Mutating a minibinder against an archaeal GAF domain-containing protein

The target is a GAF domain-containing protein from Archaea, possibly just one domain of it.

Target sequence: MQNTDFNALFKEFEGELKSGKADVASLTVKFLNRRVKHYNWVGIYMVHGDNLELLTYSGPKETEHTKIKVGDGICGLAAKKELTVVVPDVSKDSRYIACFPETKSEIVAPIFRDGKVIGEVDIDSDFVDPFTNQDRHFLDKITNLIGRRL

Starting binder sequence: NEEEENEEILRKMVVKAVRLWKDEGDEDKADELLYLAVELAKELGNTKIANAIRKYFVDPNIDELEKLFAKYPDDPDFDLTDEEYEAAVKVVQ

Computed backbone of the complex, before any changes:
């Protein structure tokens, strides 16, 4: 019984965020990784100049890609396009730069503050084609909410 | 001219997304088209339309998006052609 209720999850996330006791980035990656079954690795990258630098993550392993040039890979593409990018199957997408052998799909959602991309939420999934438009809307709400606090 | 044609294509894309959502109940196709439309809006420097689409992604309210183009959704001849769609794809590559 693994039906994800994103509206309920967003309300829970809002409640935890309003408590004000945890680091926003750490709270975000841990919440997403623990609560959504197909979010198997979750990271937040922040923009520094022409690069995306890993701020924090939640998942089984640290990535080798702690610094990514804007424009490179799916993370760089999402930052350049300034919108959420979904890769339903990484084996069929030449833009993908492999982080983990178990990863089968990826979604990257930019974080905005004052109309500018300041970072992004990067999610790897071990499932093929797990992301729906409900995931996109949920993550866009998350990134909008946390952008004001980062 | 080309700039005016691309602005009209952008408007047609948003109208088609509203029709997909409201008339066909196909929110997924509407969202896919709006993701392309926001890229085109950014390439054209149309920040008003780009911001309206981004607001829809955060808080989906198709009626608010429709209000930007109130007269267009009721005109069946105001329709995005396959050629116009392909032109939009080329602009945002």
């Amino acid at each position: 019984m693994q039906n994800t209720d994103f509206n309920a999850l967003f309300k829970e996330f809002e409640g935890e965020l309003k408590s004000g006791k945890a680091d926003v980035a750490s709270l975000t990656v841990k919440f997403l990784n623990r609560r959504v079954k197909h979010y198997n690795w979750v990271g937040i990258y922040m923009v520094h100049g022409d690069n995306l630098e890993l701020l924090t993550y939640s998942g089984p392993k640290e990535t080798e890609h702690t610094k990514i040039k804007v424009g490179d890979g799916i993370c760089g593409l999402a930052a350049k396009k300034e919108l959420t990018v979904v890769v339903p199957d990484v084996s069929k997408d030449s833009r993908y730069i492999a982080c983990f052998p178990e990863t089968k799909s990826e979604i990257v959602a930019p974080i905005f503050r004052d109309g500018k991309v300041i970072g992004e939420v990067d999610i790897d999934s071990d499932f093929v084609d797990p992301f729906t438009n409900q995931d996109r809307h949920f993550l866009d709400k998350i990134t909008n909410l946390i952008g004001r606090r980062l | 001219n080309e700039e005016e044609e691309n602005e009209e294509i952008l408007r047609k894309m948003v109208v088609k997304a509203v029709r997909l959502w409201k008339d066909e109940g196909d929110e997924d196709k509407a969202d896919e088209l709006l993701y392309l439309a926001v890229e085109l809006a950014k390439e054209l420097g149309n920040t008003k339309i780009a911001n309206a689409i981004r607001k829809y992604f955060v808080d989906p309210n198709i009626d608010e998006l429709e209000k930007l183009f109130a007269k267009y959704p009721d005109d069946p001849d105001f329709d995005l052609t396959d050629e116009e769609y392909e032109a939009a794809v080329k602009v945002v590559q």

Nothing here was tested at the bench: all structures and effects on binding are computed.

The first mutant changes R to N at position 54 and Y to F at position 56, in the binder's third helix, and V to A at position 92, in its fifth. It is predicted to bind worse than the starting design. The mutations remove a positive charge, a hydroxyl and some hydrophobic bulk, but neither design settles reliably on the target, so contacts cannot explain the loss. The starting sequence remains the working design.

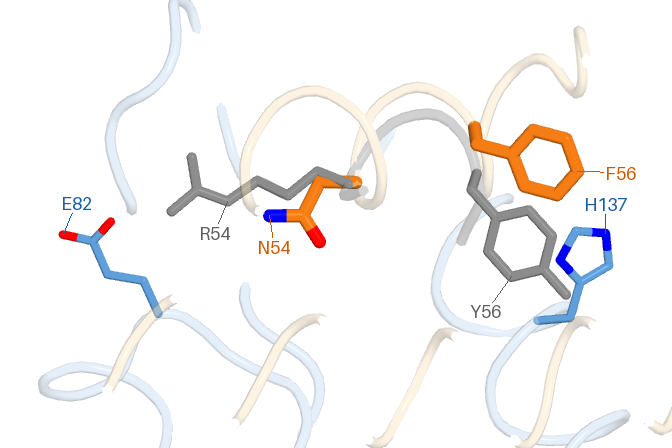
Mutations R to N at position 54 and Y to F at position 56 with target E82 and H137; in close-ups, old side chains are gray, new ones orange and target residues blue. Only one of the repeated predictions is pictured each time, with dashes for its possible hydrogen bonds; only those that persist from model to model count as bonds in the text.

After D to E at position 28 in the second helix, with R to E at position 54 and F to Y at position 57 in the third, the binder is expected to lose affinity relative to the working design. This lengthens an acid, reverses a charge and adds a hydroxyl to a ring. The placement is still uncertain, and no single mutation can be blamed. None is kept.

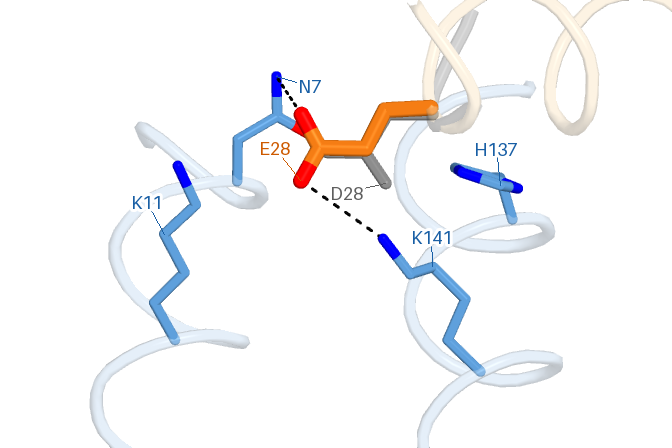
D to E at position 28, with the old binder laid onto the new pose, and target N7, K11, H137 and K141.

Combining D to S at position 28, V to W at position 58 in the third helix and P to T at position 60 in the following loop is a predicted loss for binding. Tryptophan offers more surface and threonine frees the backbone, yet no dependable binding mode appears, leaving the cause unclear. The working design stays.

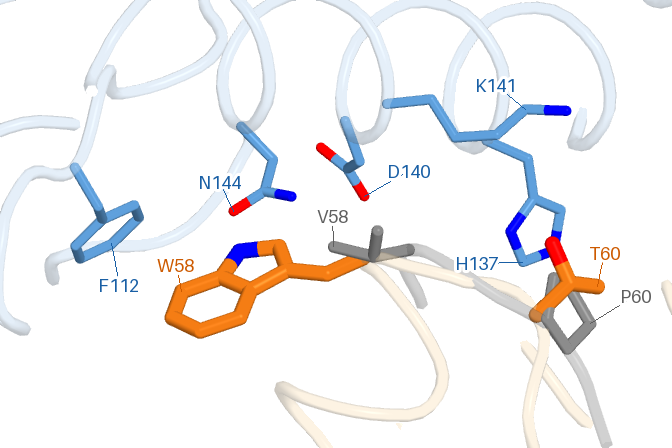
V to W at position 58 and P to T at position 60, with target F112, H137, D140, K141 and N144.

For F to W at position 57 alone, the computed result is weaker binding. Neither ring has a trustworthy position against the target, so all we learn is that a larger aromatic here does not rescue the starting design. F57 is retained.

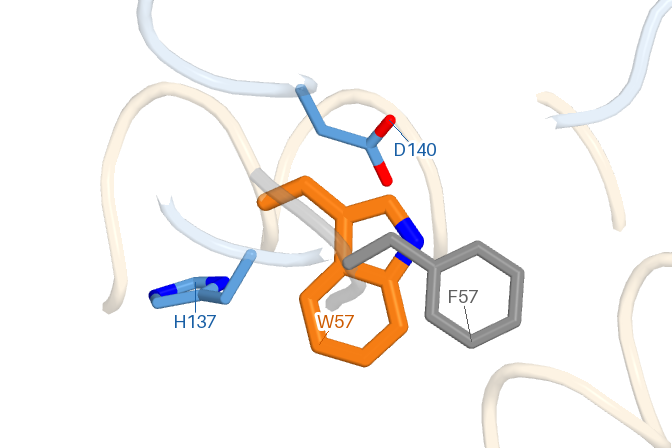
F to W at position 57, with target H137 and D140.

The mutant with Y to A at position 35, in the second helix, is predicted to bind better. The binder now takes up a defined position, in which A35 only grazes target R136. So faint a contact is unlikely to account for the gain. More plausibly, the tyrosine was in the way, and trimming it to a methyl group lets the surrounding surfaces meet. This becomes the working design.

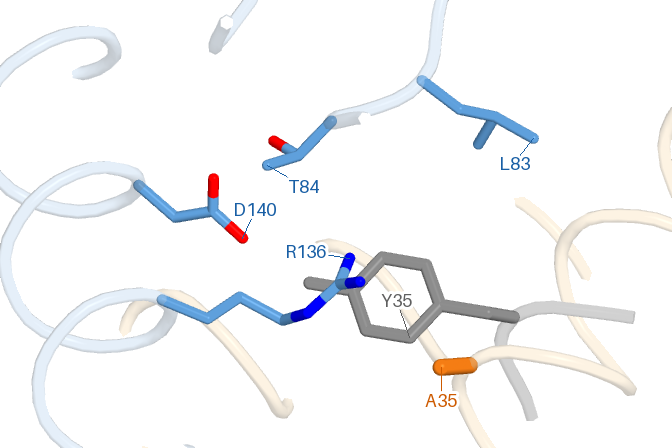
Y to A at position 35, with target L83, T84, R136 and D140.

After D to N at position 28 and K to F at position 42 in the second helix, with A to K at position 50 in the third, the modelled affinity rises sharply. Binder K42 formed a salt bridge with target E82 and lay against L83, both in a loop; F42 instead rests against target K81, whose long hydrocarbon stem can suit a ring. Binder A50 had no lasting contact, whereas K50 reaches far enough to hydrogen-bond to the backbone of target K81 and lie along L83. Meanwhile, binder position 28 trades a backbone hydrogen bond with target N133 for a glancing touch. The rearrangement around K81 and L83 is a likely source of the gain, though credit cannot be divided among the mutations. All three are carried forward.

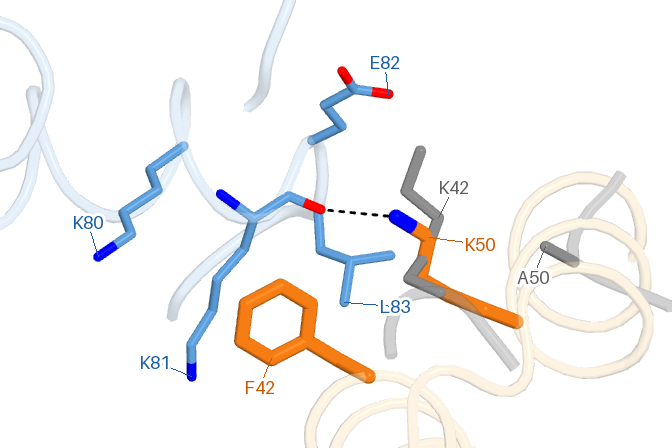
K to F at position 42 and A to K at position 50, with target K80, K81, E82 and L83.

F to R at position 57 is a large predicted loss for binding. Binder F57 sits against R136 and H137 on a target helix and makes a backbone hydrogen bond with H137. With arginine, the binder no longer has a reliable placement. The site probably needs a neutral ring, and a positive charge beside target R136 may be repelled. F57 stays.

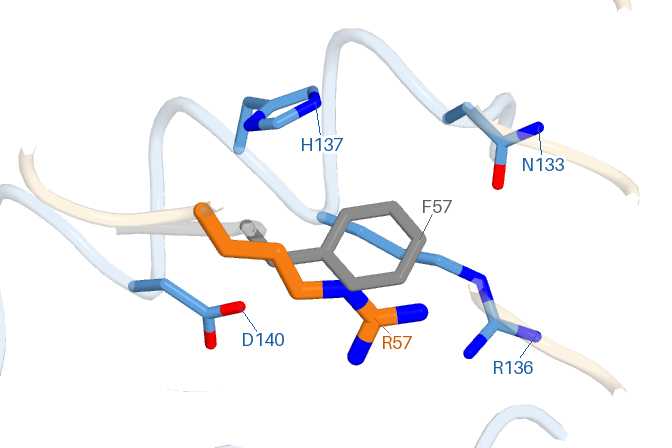
F to R at position 57, with target N133, R136, H137 and D140.

For E to R at position 32, in the second helix, the calculation gives much weaker binding. Binder E32 only brushes target N133, yet replacing it leaves the whole binding mode uncertain. The lost contact is too slight to explain this; arginine's length or charge may be hard to accommodate. The mutation is dropped.

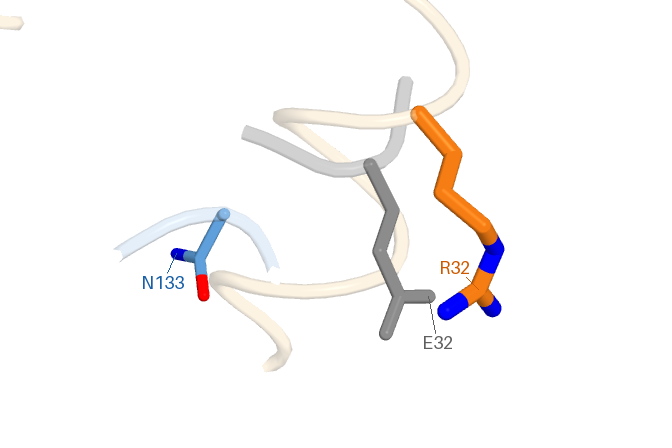
E to R at position 32, with target N133.

With E to T at position 32, the binder is predicted to hold the target far more tightly. Where glutamate merely brushed target N133, T32 hydrogen-bonds to it, and nearby binder N28 gains backbone and side-chain hydrogen bonds with the same residue. Taken with the arginine result, this suggests that a short, neutral polar side chain lets the helix approach N133 better than a long one of either charge. T32 joins the working design.

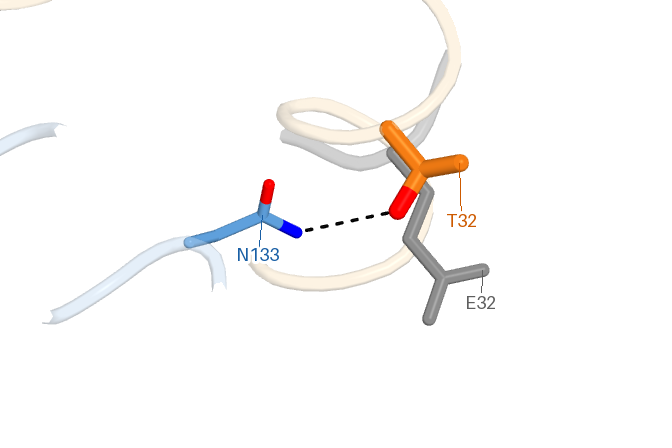
E to T at position 32, with target N133.

After E to D at position 39, R to M at position 54 and Y to H at position 56, a steep drop in affinity is expected. In the working design, E39 on the second helix forms a salt bridge with target K81, R54 lies against target L83 and the strand residue F112, and Y56 meets target H137. The mutant has no dependable placement. A shorter acid may not reach K81, and the other replacements may cover their partners less well, but their effects cannot be separated. All are discarded.

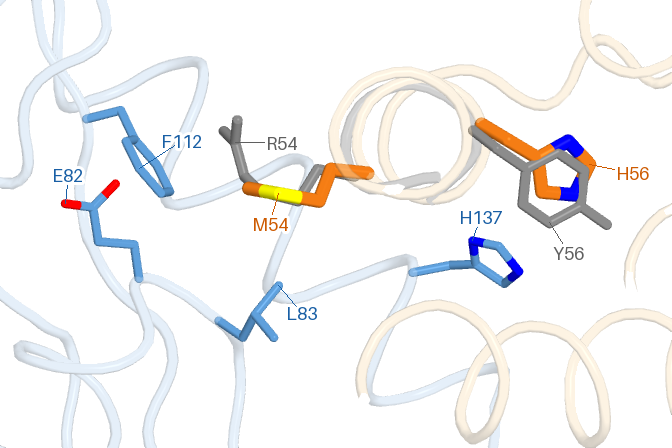
R to M at position 54 and Y to H at position 56, with target E82, L83, F112 and H137.

N to M at position 46 is predicted to be roughly neutral for binding. This residue is in the loop between the binder's second and third helices, and neither side chain keeps contact with the target, so the added hydrophobic surface apparently has no partner. N46 remains.

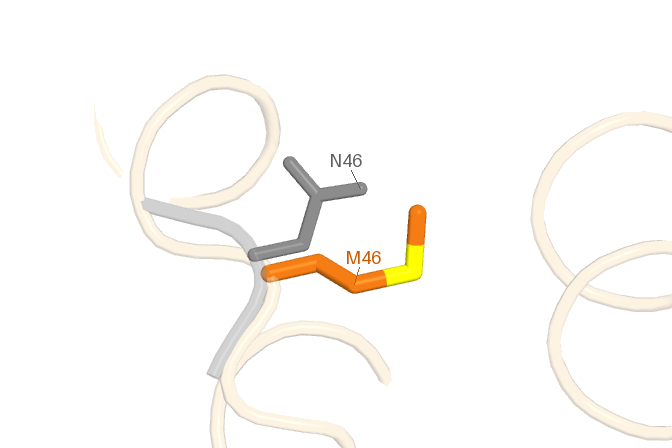
N to M at position 46, with no target residue near enough to draw.

Computed binding for D to K at position 23 is essentially unchanged. The position is in the first helix and makes no sustained target contact with either residue, which probably explains why even a charge reversal matters so little. The working design keeps D23.

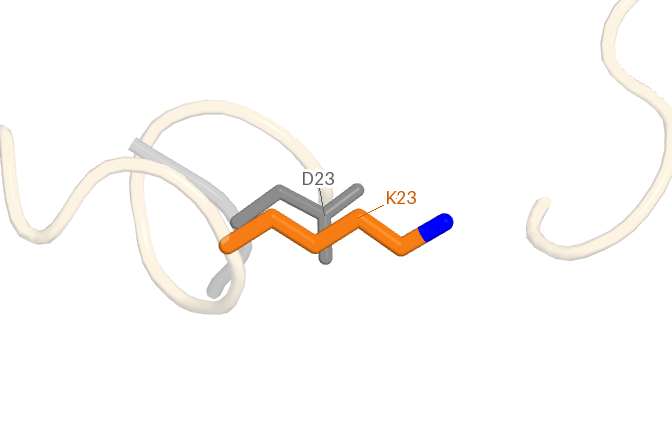
D to K at position 23, with no target residue close enough to show.

The mutant with D to E at position 31, F to L at position 42 and P to L at position 60 is predicted to bind far worse. Binder D31, in the second helix, nestles against target N133 and H137 and hydrogen-bonds to H137; E31 hydrogen-bonds to both but stays snug only against H137. Binder F42 now spans target K81 and L83, whereas L42 meets K81 and E82. Position 60 touches target H137 either way. Although binder E39 moves against K81, T32 loses its hydrogen bond to N133, and K50 loses its hold on the K81 backbone and L83. The disruption seems to spread across the interface, and the mutant is set aside.

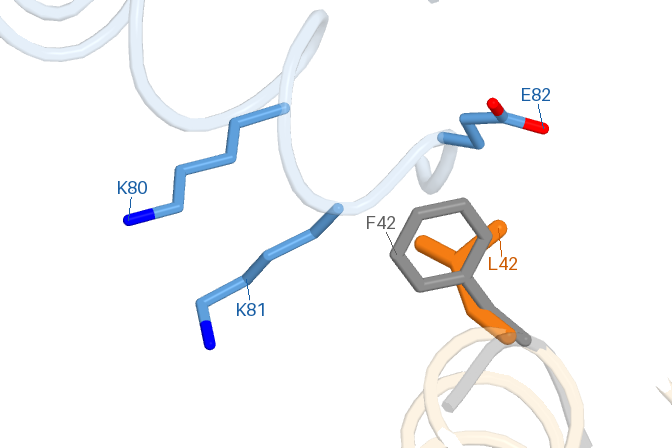
F to L at position 42, with the old binder laid onto the new pose, and target K80, K81 and E82.

After Y to P at position 56, modelled affinity falls far below that of the working design. Y56 lies against target H137, and with proline no reliable complex forms. Proline removes the ring and lacks the backbone NH needed for helical hydrogen bonding, so it may also distort the third helix. Y56 is kept.

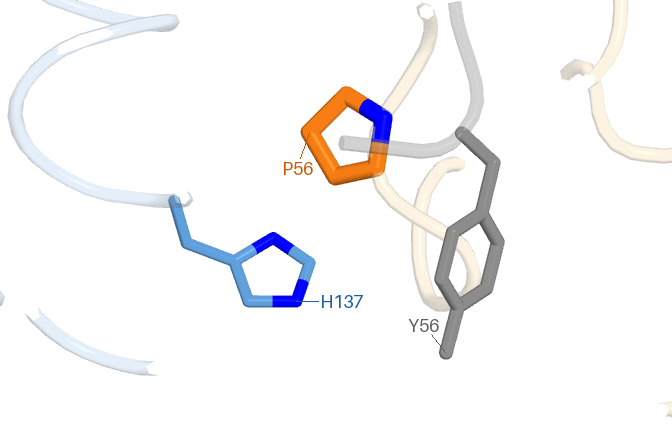
Y to P at position 56, with the mutant laid onto the earlier design's pose, and target H137.

Together, D to M at position 31, F to L at position 42 and E to D at position 43 are a large predicted loss for binding. Binder M31 still lies against target N133 and H137, but gives up aspartate's hydrogen bond to H137. L42 again exchanges target L83 for E82, and D43 loses the faint touch E43 had with target K81. The binder shifts, bringing its E39 against K81 and its V58 against target K141. It also loses the N28 backbone and T32 hydrogen bonds to N133, and the K50 hydrogen bond to the K81 backbone. The new packing apparently does not compensate, and the working design stands.

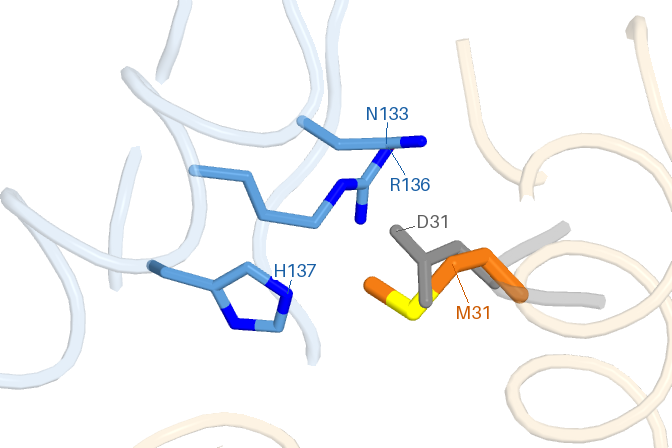
D to M at position 31, with the old binder laid onto the new pose, and target N133, R136 and H137.

For F to L at position 42 by itself, the computed result is much weaker binding. Leucine once more meets target K81 and E82 rather than K81 and L83. Binder D31 gains a hydrogen bond to N133, A35 settles against L83 and E39 against K81, but D31 no longer sits snugly on H137, and the N28 backbone and T32 hydrogen bonds to N133 disappear. The broad phenylalanine ring probably helps set the position of the whole second helix. This mutation alone could account for both earlier losses involving L42, so those say little about their other mutations. F42 stays.

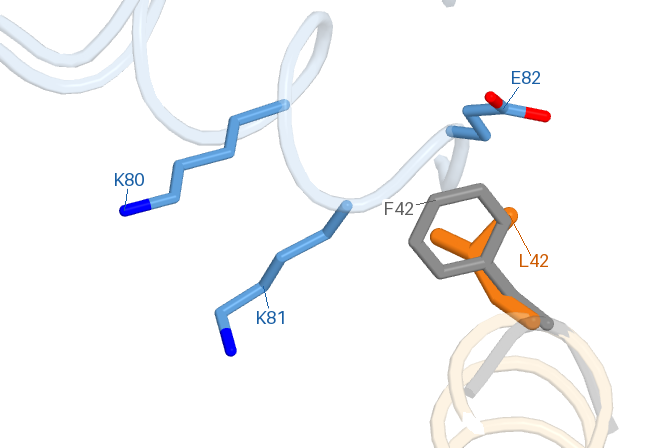
The single mutation F to L at position 42, with the old binder laid onto the new pose, and target K80, K81 and E82.

The best design overall carries D to N at position 28, E to T at position 32, Y to A at position 35, K to F at position 42 and A to K at position 50. It has a confidently modelled interface and is predicted to bind far better than the start.

Final binder sequence: NEEEENEEILRKMVVKAVRLWKDEGDENKADTLLALAVELAFELGNTKIKNAIRKYFVDPNIDELEKLFAKYPDDPDFDLTDEEYEAAVKVVQ

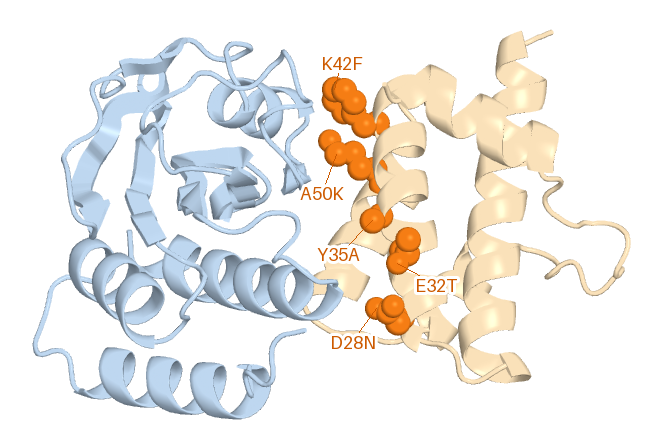
The whole final complex, with the target pale blue, the binder pale orange and side chains that differ from the start as orange spheres.

The predictions favor a binder that engages two areas of this target. Around target K81, E82 and L83, they favor hydrophobic cover edged with complementary charges. Binder F42 spans K81 and L83, V38 rests on L83, R54 lies across L83 and F112, and E39 pairs with K81. Binder K50 lies along L83, hydrogen-bonds to the K81 backbone and forms a salt bridge with E82. Of these, the ring at position 42 has the most direct support.

Along the target's helical stretch from N133 to N144, the predictions favor short polar side chains at one end and nonpolar packing further on. Binder N28 and T32 hydrogen-bond to N133, and D31 to H137. Binder Y56, F57 and P60 gather around H137, with F57 also covering R136 and D140, while V58 meets D140 and N144. Binder position 35 does better small.

The models argue against long charged residues at binder position 32, tyrosine at 35, leucine at 42, proline at 56 and arginine at 57. The mutations tried at positions 23 and 46, which lack steady target contact, make little predicted difference.